# Mutating an antibody Fv against acylphosphatase

The target is acylphosphatase from Roseobacter sp.

Target sequence: MTASITLTGVLGPAPMLPWIEGHAAKLGIRMRVISASQTCIRFEATGAEEMLQALTLGCSLGPHGVWVETADLTTL

Starting Fv, numbered sequentially along each chain: VH: QVQLVQSGGGVVQPGRSLKLSCLASGYTFSISLMNWVKQRPGRGLEWIGRIDVFFDETHYNQDFKDRFTISRDKSKNTLYLQMNSLRPEDTAVYYCAREGRRILEDWGQGTLVTVSS VL: DIQMTQSPSTLSASVGDRVTITCKASENINKLLSWYQQKPGKAPKLLIYGASSLQTGVPSRFSGSGSGTDFTLTISSLQPDDFATYYCGQNYSETYTFGQGTKVEVK

Predicted starting complex, target first:
Amino acid sequence: MTASITLTGVLGPAPMLPWIEGHAAKLGIRMRVISASQTCIRFEATGAEEMLQALTLGCSLGPHGVWVETADLTTL
Amino acid sequence: QVQLVQSGGGVVQPGRSLKLSCLASGYTFSISLMNWVKQRPGRGLEWIGRIDVFFDETHYNQDFKDRFTISRDKSKNTLYLQMNSLRPEDTAVYYCAREGRRILEDWGQGTLVTVSS
Amino acid sequence: DIQMTQSPSTLSASVGDRVTITCKASENINKLLSWYQQKPGKAPKLLIYGASSLQTGVPSRFSGSGSGTDFTLTISSLQPDDFATYYCGQNYSETYTFGQGTKVEVK
């Protein structure tokens, strides 16, 4: 299953992207960053539906110093 | 319908340990954010911490992180609070709560812990 | 930690009264503010999330407003079931914190 995941907030891609990649790897999710800014990160992710849901919920918290306002998962 | 059924409280002496349980039903516990909240008698609410059940990742209020540990057993749909080196000020009702995107939506009935000589 | 200050601490009111409770955050929390109702011997019950969004099953006489640091819970016409203690809680920072509570009691 492939989905688009969009995060908004105060993200800081430098700490956030490695955090996302690390958690995706634990779930067997392959991902591709589409765009990343201080306020919005979009990426495509391929994996089992349950694992994509777990990743998206985890992203709503993020690492220390990141504040995620929204985390949306849209199936492609 | 979400239900959180708590157990494991009681009266204990200072310095002892206690483990509280919170049995979850009515939702997918394995993909959830779960919390513990303390309420001293006649006092307000104090957040203890959260666990991402899937990743087994915790975040604590620093006032509790030395003595309290949040854990879970996904196969039993059960959240735990391990409380060590208990003090009289730990006398409180302890609530478990399910979090939905930073919202404490569903609460258990509470478990009374009394720390007394 | 973000401190949450409620006022008043206690409020005496009669059935039918309009009740207003305020909550002030020590720093900007955007709209990540929830309101809870608690009756003696019971768990807190979520009323309002996102400062103004009404939780399913909560009567429409309850409303919330505010953003940033100043927030208000309003009960438009107090009912007998509404005598309780009310808490605000912020879920913006890494450490969640609550106001000290407002007890709404019979005048």

All structures here are models, and the effects on binding are computed estimates that no experiment has tested.

## 1. VH E99R

VH E99R ranks worse than the starting design, which remains the current lead. The glutamate, in CDR-H3, only grazes target L61, and the arginine cannot be placed with confidence. A longer side chain of opposite charge may be hard to accommodate here, but the contacts do not establish a cause.

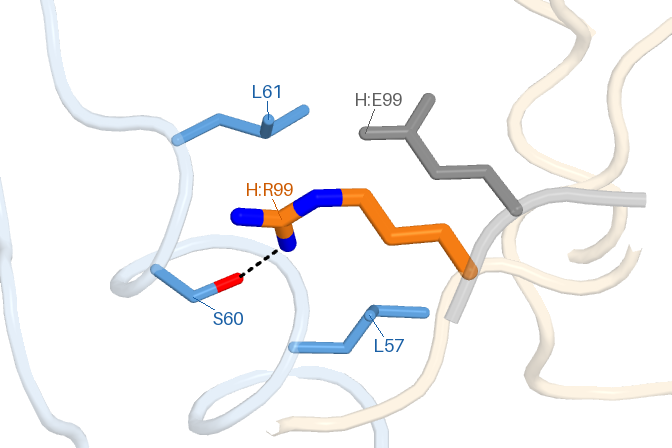
VH E99R near target L57, S60 and L61, with the old side chain in gray, the new one in orange and target residues in blue. Throughout, dashed lines are the polar contacts of just the one model drawn; only those that persist from model to model count as bonds in the text.

## 2. VL L32A

VL L32A is predicted to stabilize the complex greatly and becomes the current lead. Alanine, like leucine, rests against target W67 from CDR-L1. The gains appear nearby: VH R102 now meets W67 and hydrogen-bonds to the backbone of target S60, while VL K31 forms a salt bridge with target E69. The smaller side chain probably lets the neighboring loops settle around the bulky tryptophan.

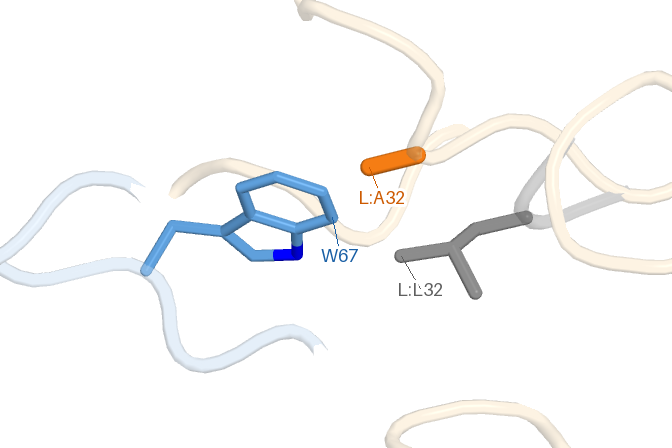
VL L32A beside target W67.

## 3. VL Y96W

The predicted effect of VL Y96W is negative, and the mutation is dropped. The CDR-L3 tyrosine lightly brushes target L61, whereas tryptophan makes no consistent contact with the target. The larger ring may fit poorly here, though so faint a lost contact explains little.

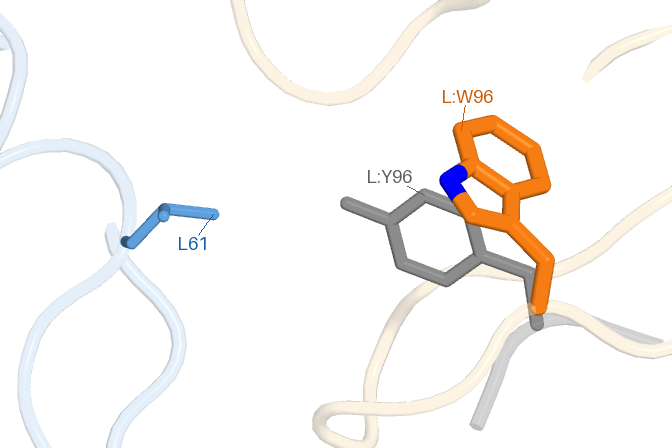
VL Y96W with target L61.

## 4. VH R102S

With VH R102S the modelled interface improves, and this mutant is the new current lead. The CDR-H3 arginine lies against target W67 and hydrogen-bonds to the backbone of target S60 and L61; serine keeps no lasting contact. The contacts therefore do not explain the gain. Possibly, confining a long, charged side chain costs more than its hydrogen bonds return.

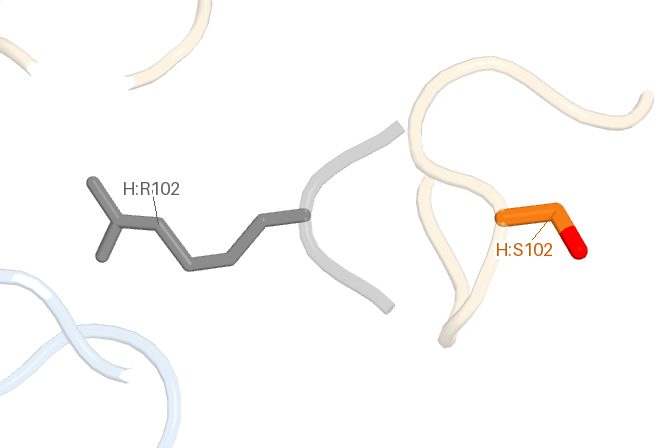
VH R102S, with the old binder overlaid on the new pose and no target residue near enough to draw.

## 5. VH E99Q + VL N30D

VH E99Q + VL N30D ranks higher, and both mutations join the current lead. In CDR-H3, glutamine removes a charge and keeps the marginal contact with target L61. In CDR-L1, aspartate leans on target W67 as asparagine does, but brings a negative charge close to target E69. Neutralizing VH 99 near a hydrophobic residue may outweigh that repulsion, although neither mutation is tested alone and neither can take the credit.

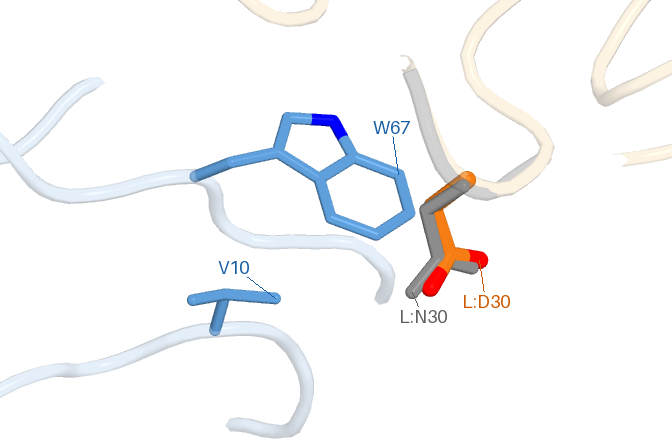
VL N30D with target V10 and W67.

## 6. VL Y92G

VL Y92G ranks far lower than the current lead. The CDR-L3 tyrosine lies against target W67, which glycine scarcely reaches. New hydrogen bonds link the VL N91 backbone to W67 and VL E94 to the backbone of target G65, while VH E57 loses its salt bridge with target K26. The added polar contacts seem a poor substitute for the aromatic ring.

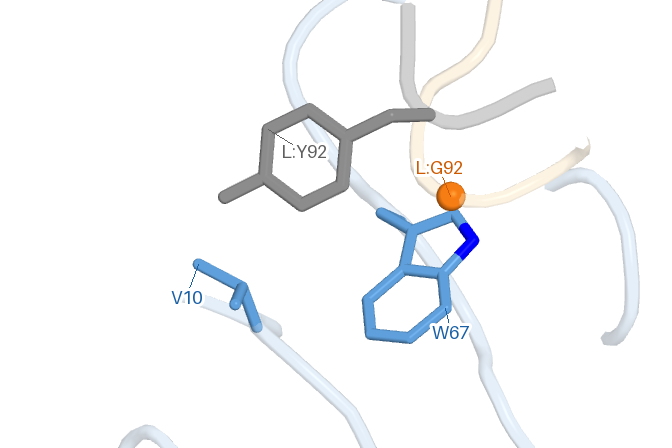
VL Y92G near target V10 and W67.

## 7. VL Y92L

VL Y92L is predicted to destabilize the complex severely, so tyrosine stays. Leucine still contacts target W67, but its surroundings shift: VL D30 trades W67 for target V10, VL K31 moves against W67, and VH E57 no longer rests on target H23. Hydrophobic contact alone appears insufficient, which suggests that the flat shape of tyrosine matters.

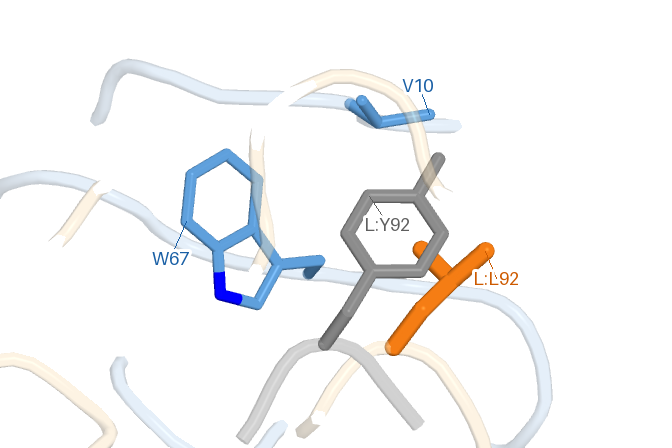
VL Y92L alongside target V10 and W67.

## 8. VL A32P

The modelled interface deteriorates sharply with VL A32P, and alanine is retained. Proline preserves the contact with target W67, but nearby VL D30 loses its own, while VH I31 gains one with target L57. Proline restricts the backbone and lacks an amide hydrogen, so it may distort CDR-L1 where the loop meets the tryptophan.

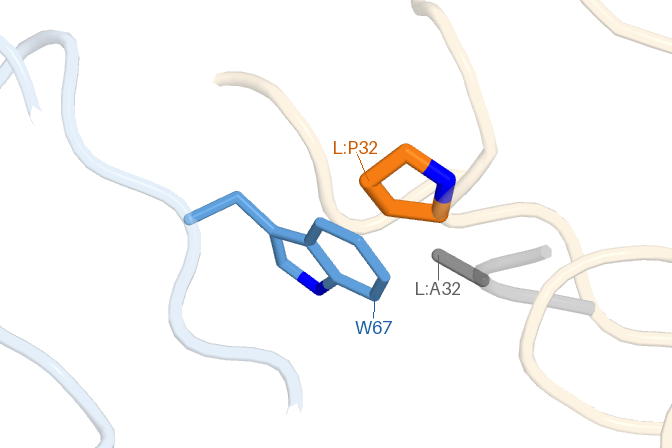
VL A32P next to target W67.

## 9. VL Y92V

VL Y92V ranks far worse and is set aside. Valine gives up the tyrosine's contact with target W67 and merely skims target G65. VL E94 also stops leaning on target H64, as does VH E57 on target H23. A short, branched side chain probably cannot span the gap to W67, and the disturbance extends to both chains.

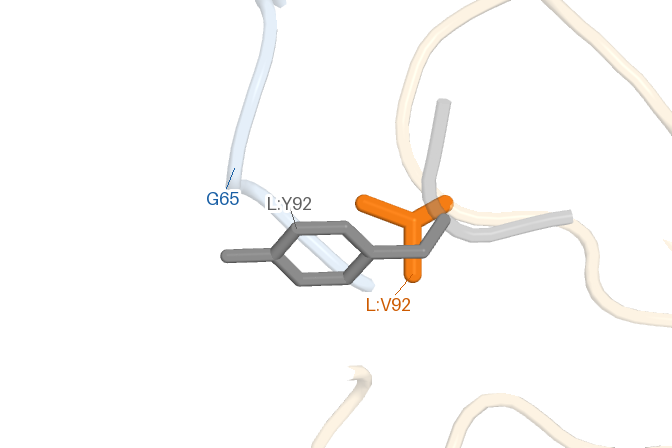
VL Y92V near target G65, with the old binder overlaid on the new pose.

## 10. VL N91R

For VL N91R the predicted effect is negative, leaving the current lead unchanged. The CDR-L3 asparagine has only a glancing contact with target W67, whereas arginine hydrogen-bonds to the backbone of target V68. That bond may not repay the cost of taking a charged group partly out of water; the contacts alone do not account for the decline.

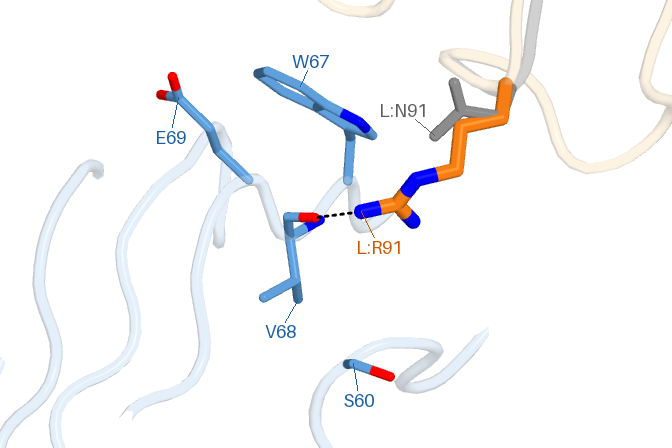
VL N91R with target S60, W67, V68 and E69.

## 11. VL Y92I

VL Y92I has a strongly negative predicted effect and is not kept. Isoleucine stays in touch with target W67, yet the rearrangement seen with leucine returns: VL D30 leaves W67 for target V10, VL K31 meets W67, and VH E57 loses its packing against target H23. Aliphatic side chains apparently cannot seat the Fv as the tyrosine does.

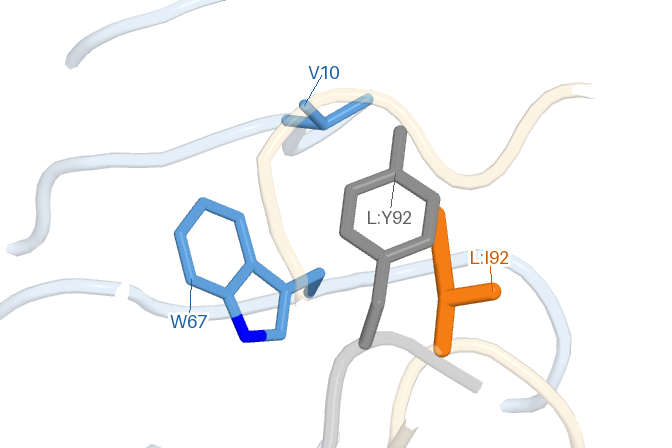
VL Y92I beside target V10 and W67.

## 12. VH F55I

VH F55I ranks much lower than the current lead. The CDR-H2 phenylalanine covers target H23 and L27, but isoleucine reaches only L27. VH E57 loses both its hydrogen bond and its packing with H23. Across the interface, VL D30 shifts from target W67 to V10, and VL K31 meets W67. The ring likely bridges neighboring turns of the target helix and helps hold VH E57 in place.

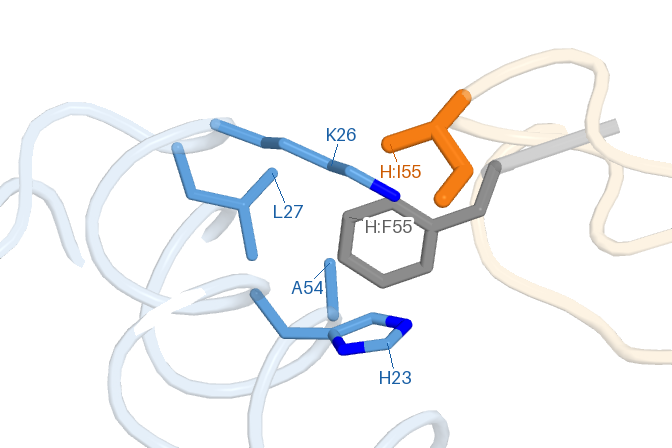
VH F55I with target H23, K26, L27 and A54.

## 13. VH Q99F

VH Q99F is predicted to destabilize the complex substantially, so glutamine remains. A faint contact with target L61 gives way to an equally faint one with target S60. VL D30 picks up target V10, but VH E57 neither hydrogen-bonds to nor rests on target H23 any longer. Together with the arginine mutant, this suggests that extra bulk at VH 99 disturbs the fit.

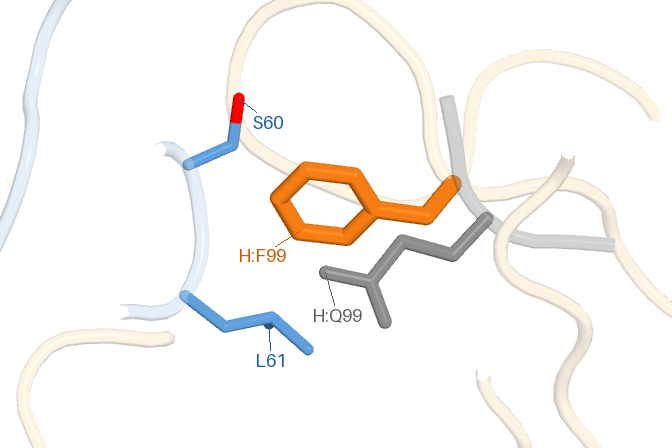
VH Q99F near target S60 and L61.

## 14. VH L33V + VH F54W

The double mutant VH L33V + VH F54W ranks worse, and neither mutation is carried forward. Valine in CDR-H1 keeps the leucine's partners, target L57 and L61. Tryptophan in CDR-H2 likewise keeps target L27, M51 and A54, and VH F55 adds a contact with target K26. These contacts do not explain the decline, and it cannot be assigned to either mutation.

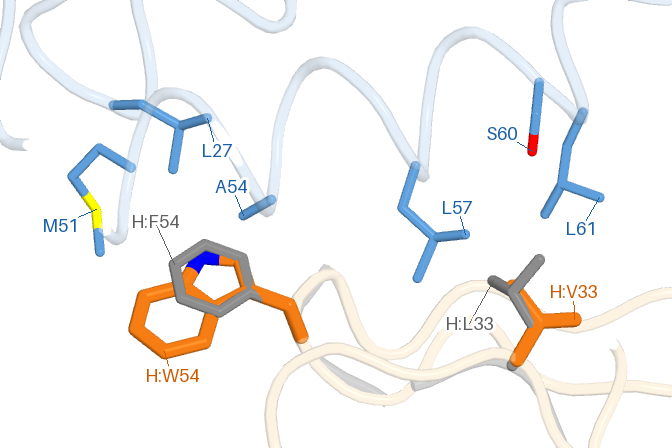
VH L33V + VH F54W among target L27, M51, A54, L57, S60 and L61.

## 15. VH L33F

With VH L33F the modelled interface deteriorates greatly, and leucine stays. Phenylalanine retains target L57 and L61 and adds G58, while VH S102 gains a hydrogen bond to the backbone of target S60. However, VH E57 loses its hydrogen bond and packing with target H23. The larger ring may act as a wedge against the helix, displacing CDR-H2.

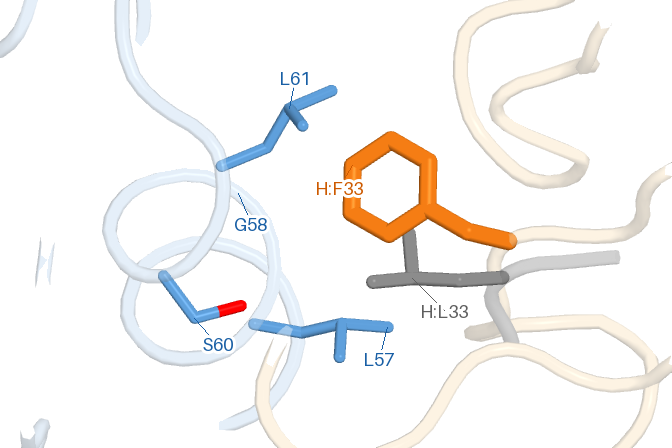
VH L33F facing target L57, G58, S60 and L61.

## 16. VH R50H

VH R50H ranks about level with the current lead, which keeps its arginine. Histidine at this CDR-H2 position maintains the contact with target L61, and VL E94 gains a hydrogen bond to the backbone of target G65. Since histidine is mostly neutral, covering L61 may matter more here than positive charge.

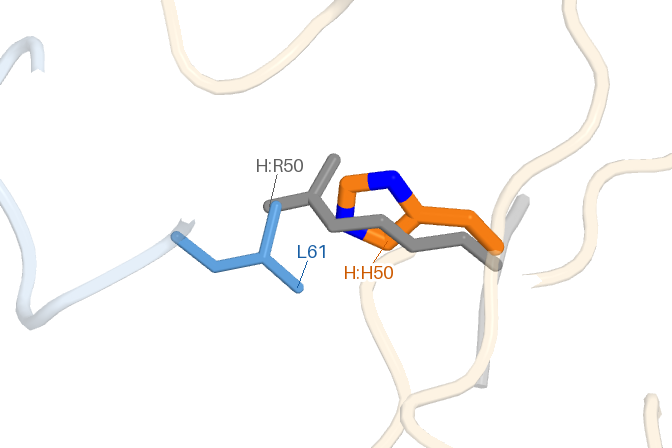
VH R50H beside target L61.

## 17. VH R50S

The predicted effect of VH R50S is strongly negative, and the current lead stands. Arginine lies against target L61, while serine hardly reaches it. Given that histidine is tolerated, the position seems to need a side chain large enough to cover this leucine.

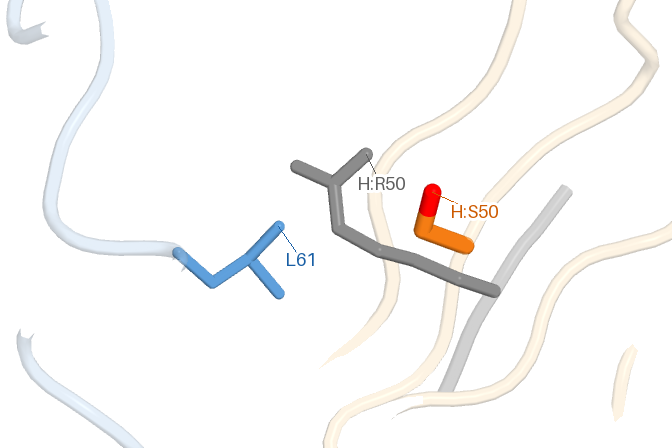
VH R50S with target L61.

## The final design

The best design is mutant 5, carrying VH E99Q + VH R102S + VL N30D + VL L32A. It ranks far better than the starting Fv, and its interface is predicted with confidence.

Final sequence: VH: QVQLVQSGGGVVQPGRSLKLSCLASGYTFSISLMNWVKQRPGRGLEWIGRIDVFFDETHYNQDFKDRFTISRDKSKNTLYLQMNSLRPEDTAVYYCARQGRSILEDWGQGTLVTVSS VL: DIQMTQSPSTLSASVGDRVTITCKASENIDKALSWYQQKPGKAPKLLIYGASSLQTGVPSRFSGSGSGTDFTLTISSLQPDDFATYYCGQNYSETYTFGQGTKVEVK

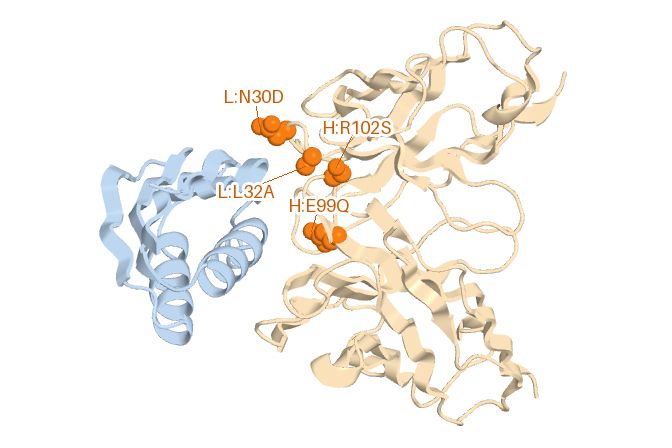
The final complex, with the target in pale blue, the binder in pale orange and side chains that differ from the start as orange spheres.

## What this target wants from a binder

On the target's helices, the predictions favor closely fitted, largely hydrophobic cover from VH. VH I31 meets target E50 and A54, VH F54 covers L27, M51 and A54, and VH F55 spans H23 and L27, where its ring is much preferred to isoleucine. Leucine suits VH 33, opposite target L57 and L61, and either arginine or histidine at VH 50 covers L61. Around target W67, the favored pairing is tyrosine at VL 92 with a small alanine at VL 32.

Polar contacts complete the modelled site: VH E57 with target H23 and K26, VH R101 with target D72, VL K31 with target E69, and VL E94 with target H64. Many of the large setbacks coincide with lost VH E57 contacts, even when the mutation is in VL. Serine is favored over arginine at VH 102, while VH Q99 and VL D30 are supported only as a pair.

The predictions argue against added bulk at VH 33, VH 99, VL 91 and VL 96, proline at VL 32, serine at VH 50, and glycine or aliphatic residues at VL 92. They tend to favor preserving the fit of the whole interface over gaining a local contact.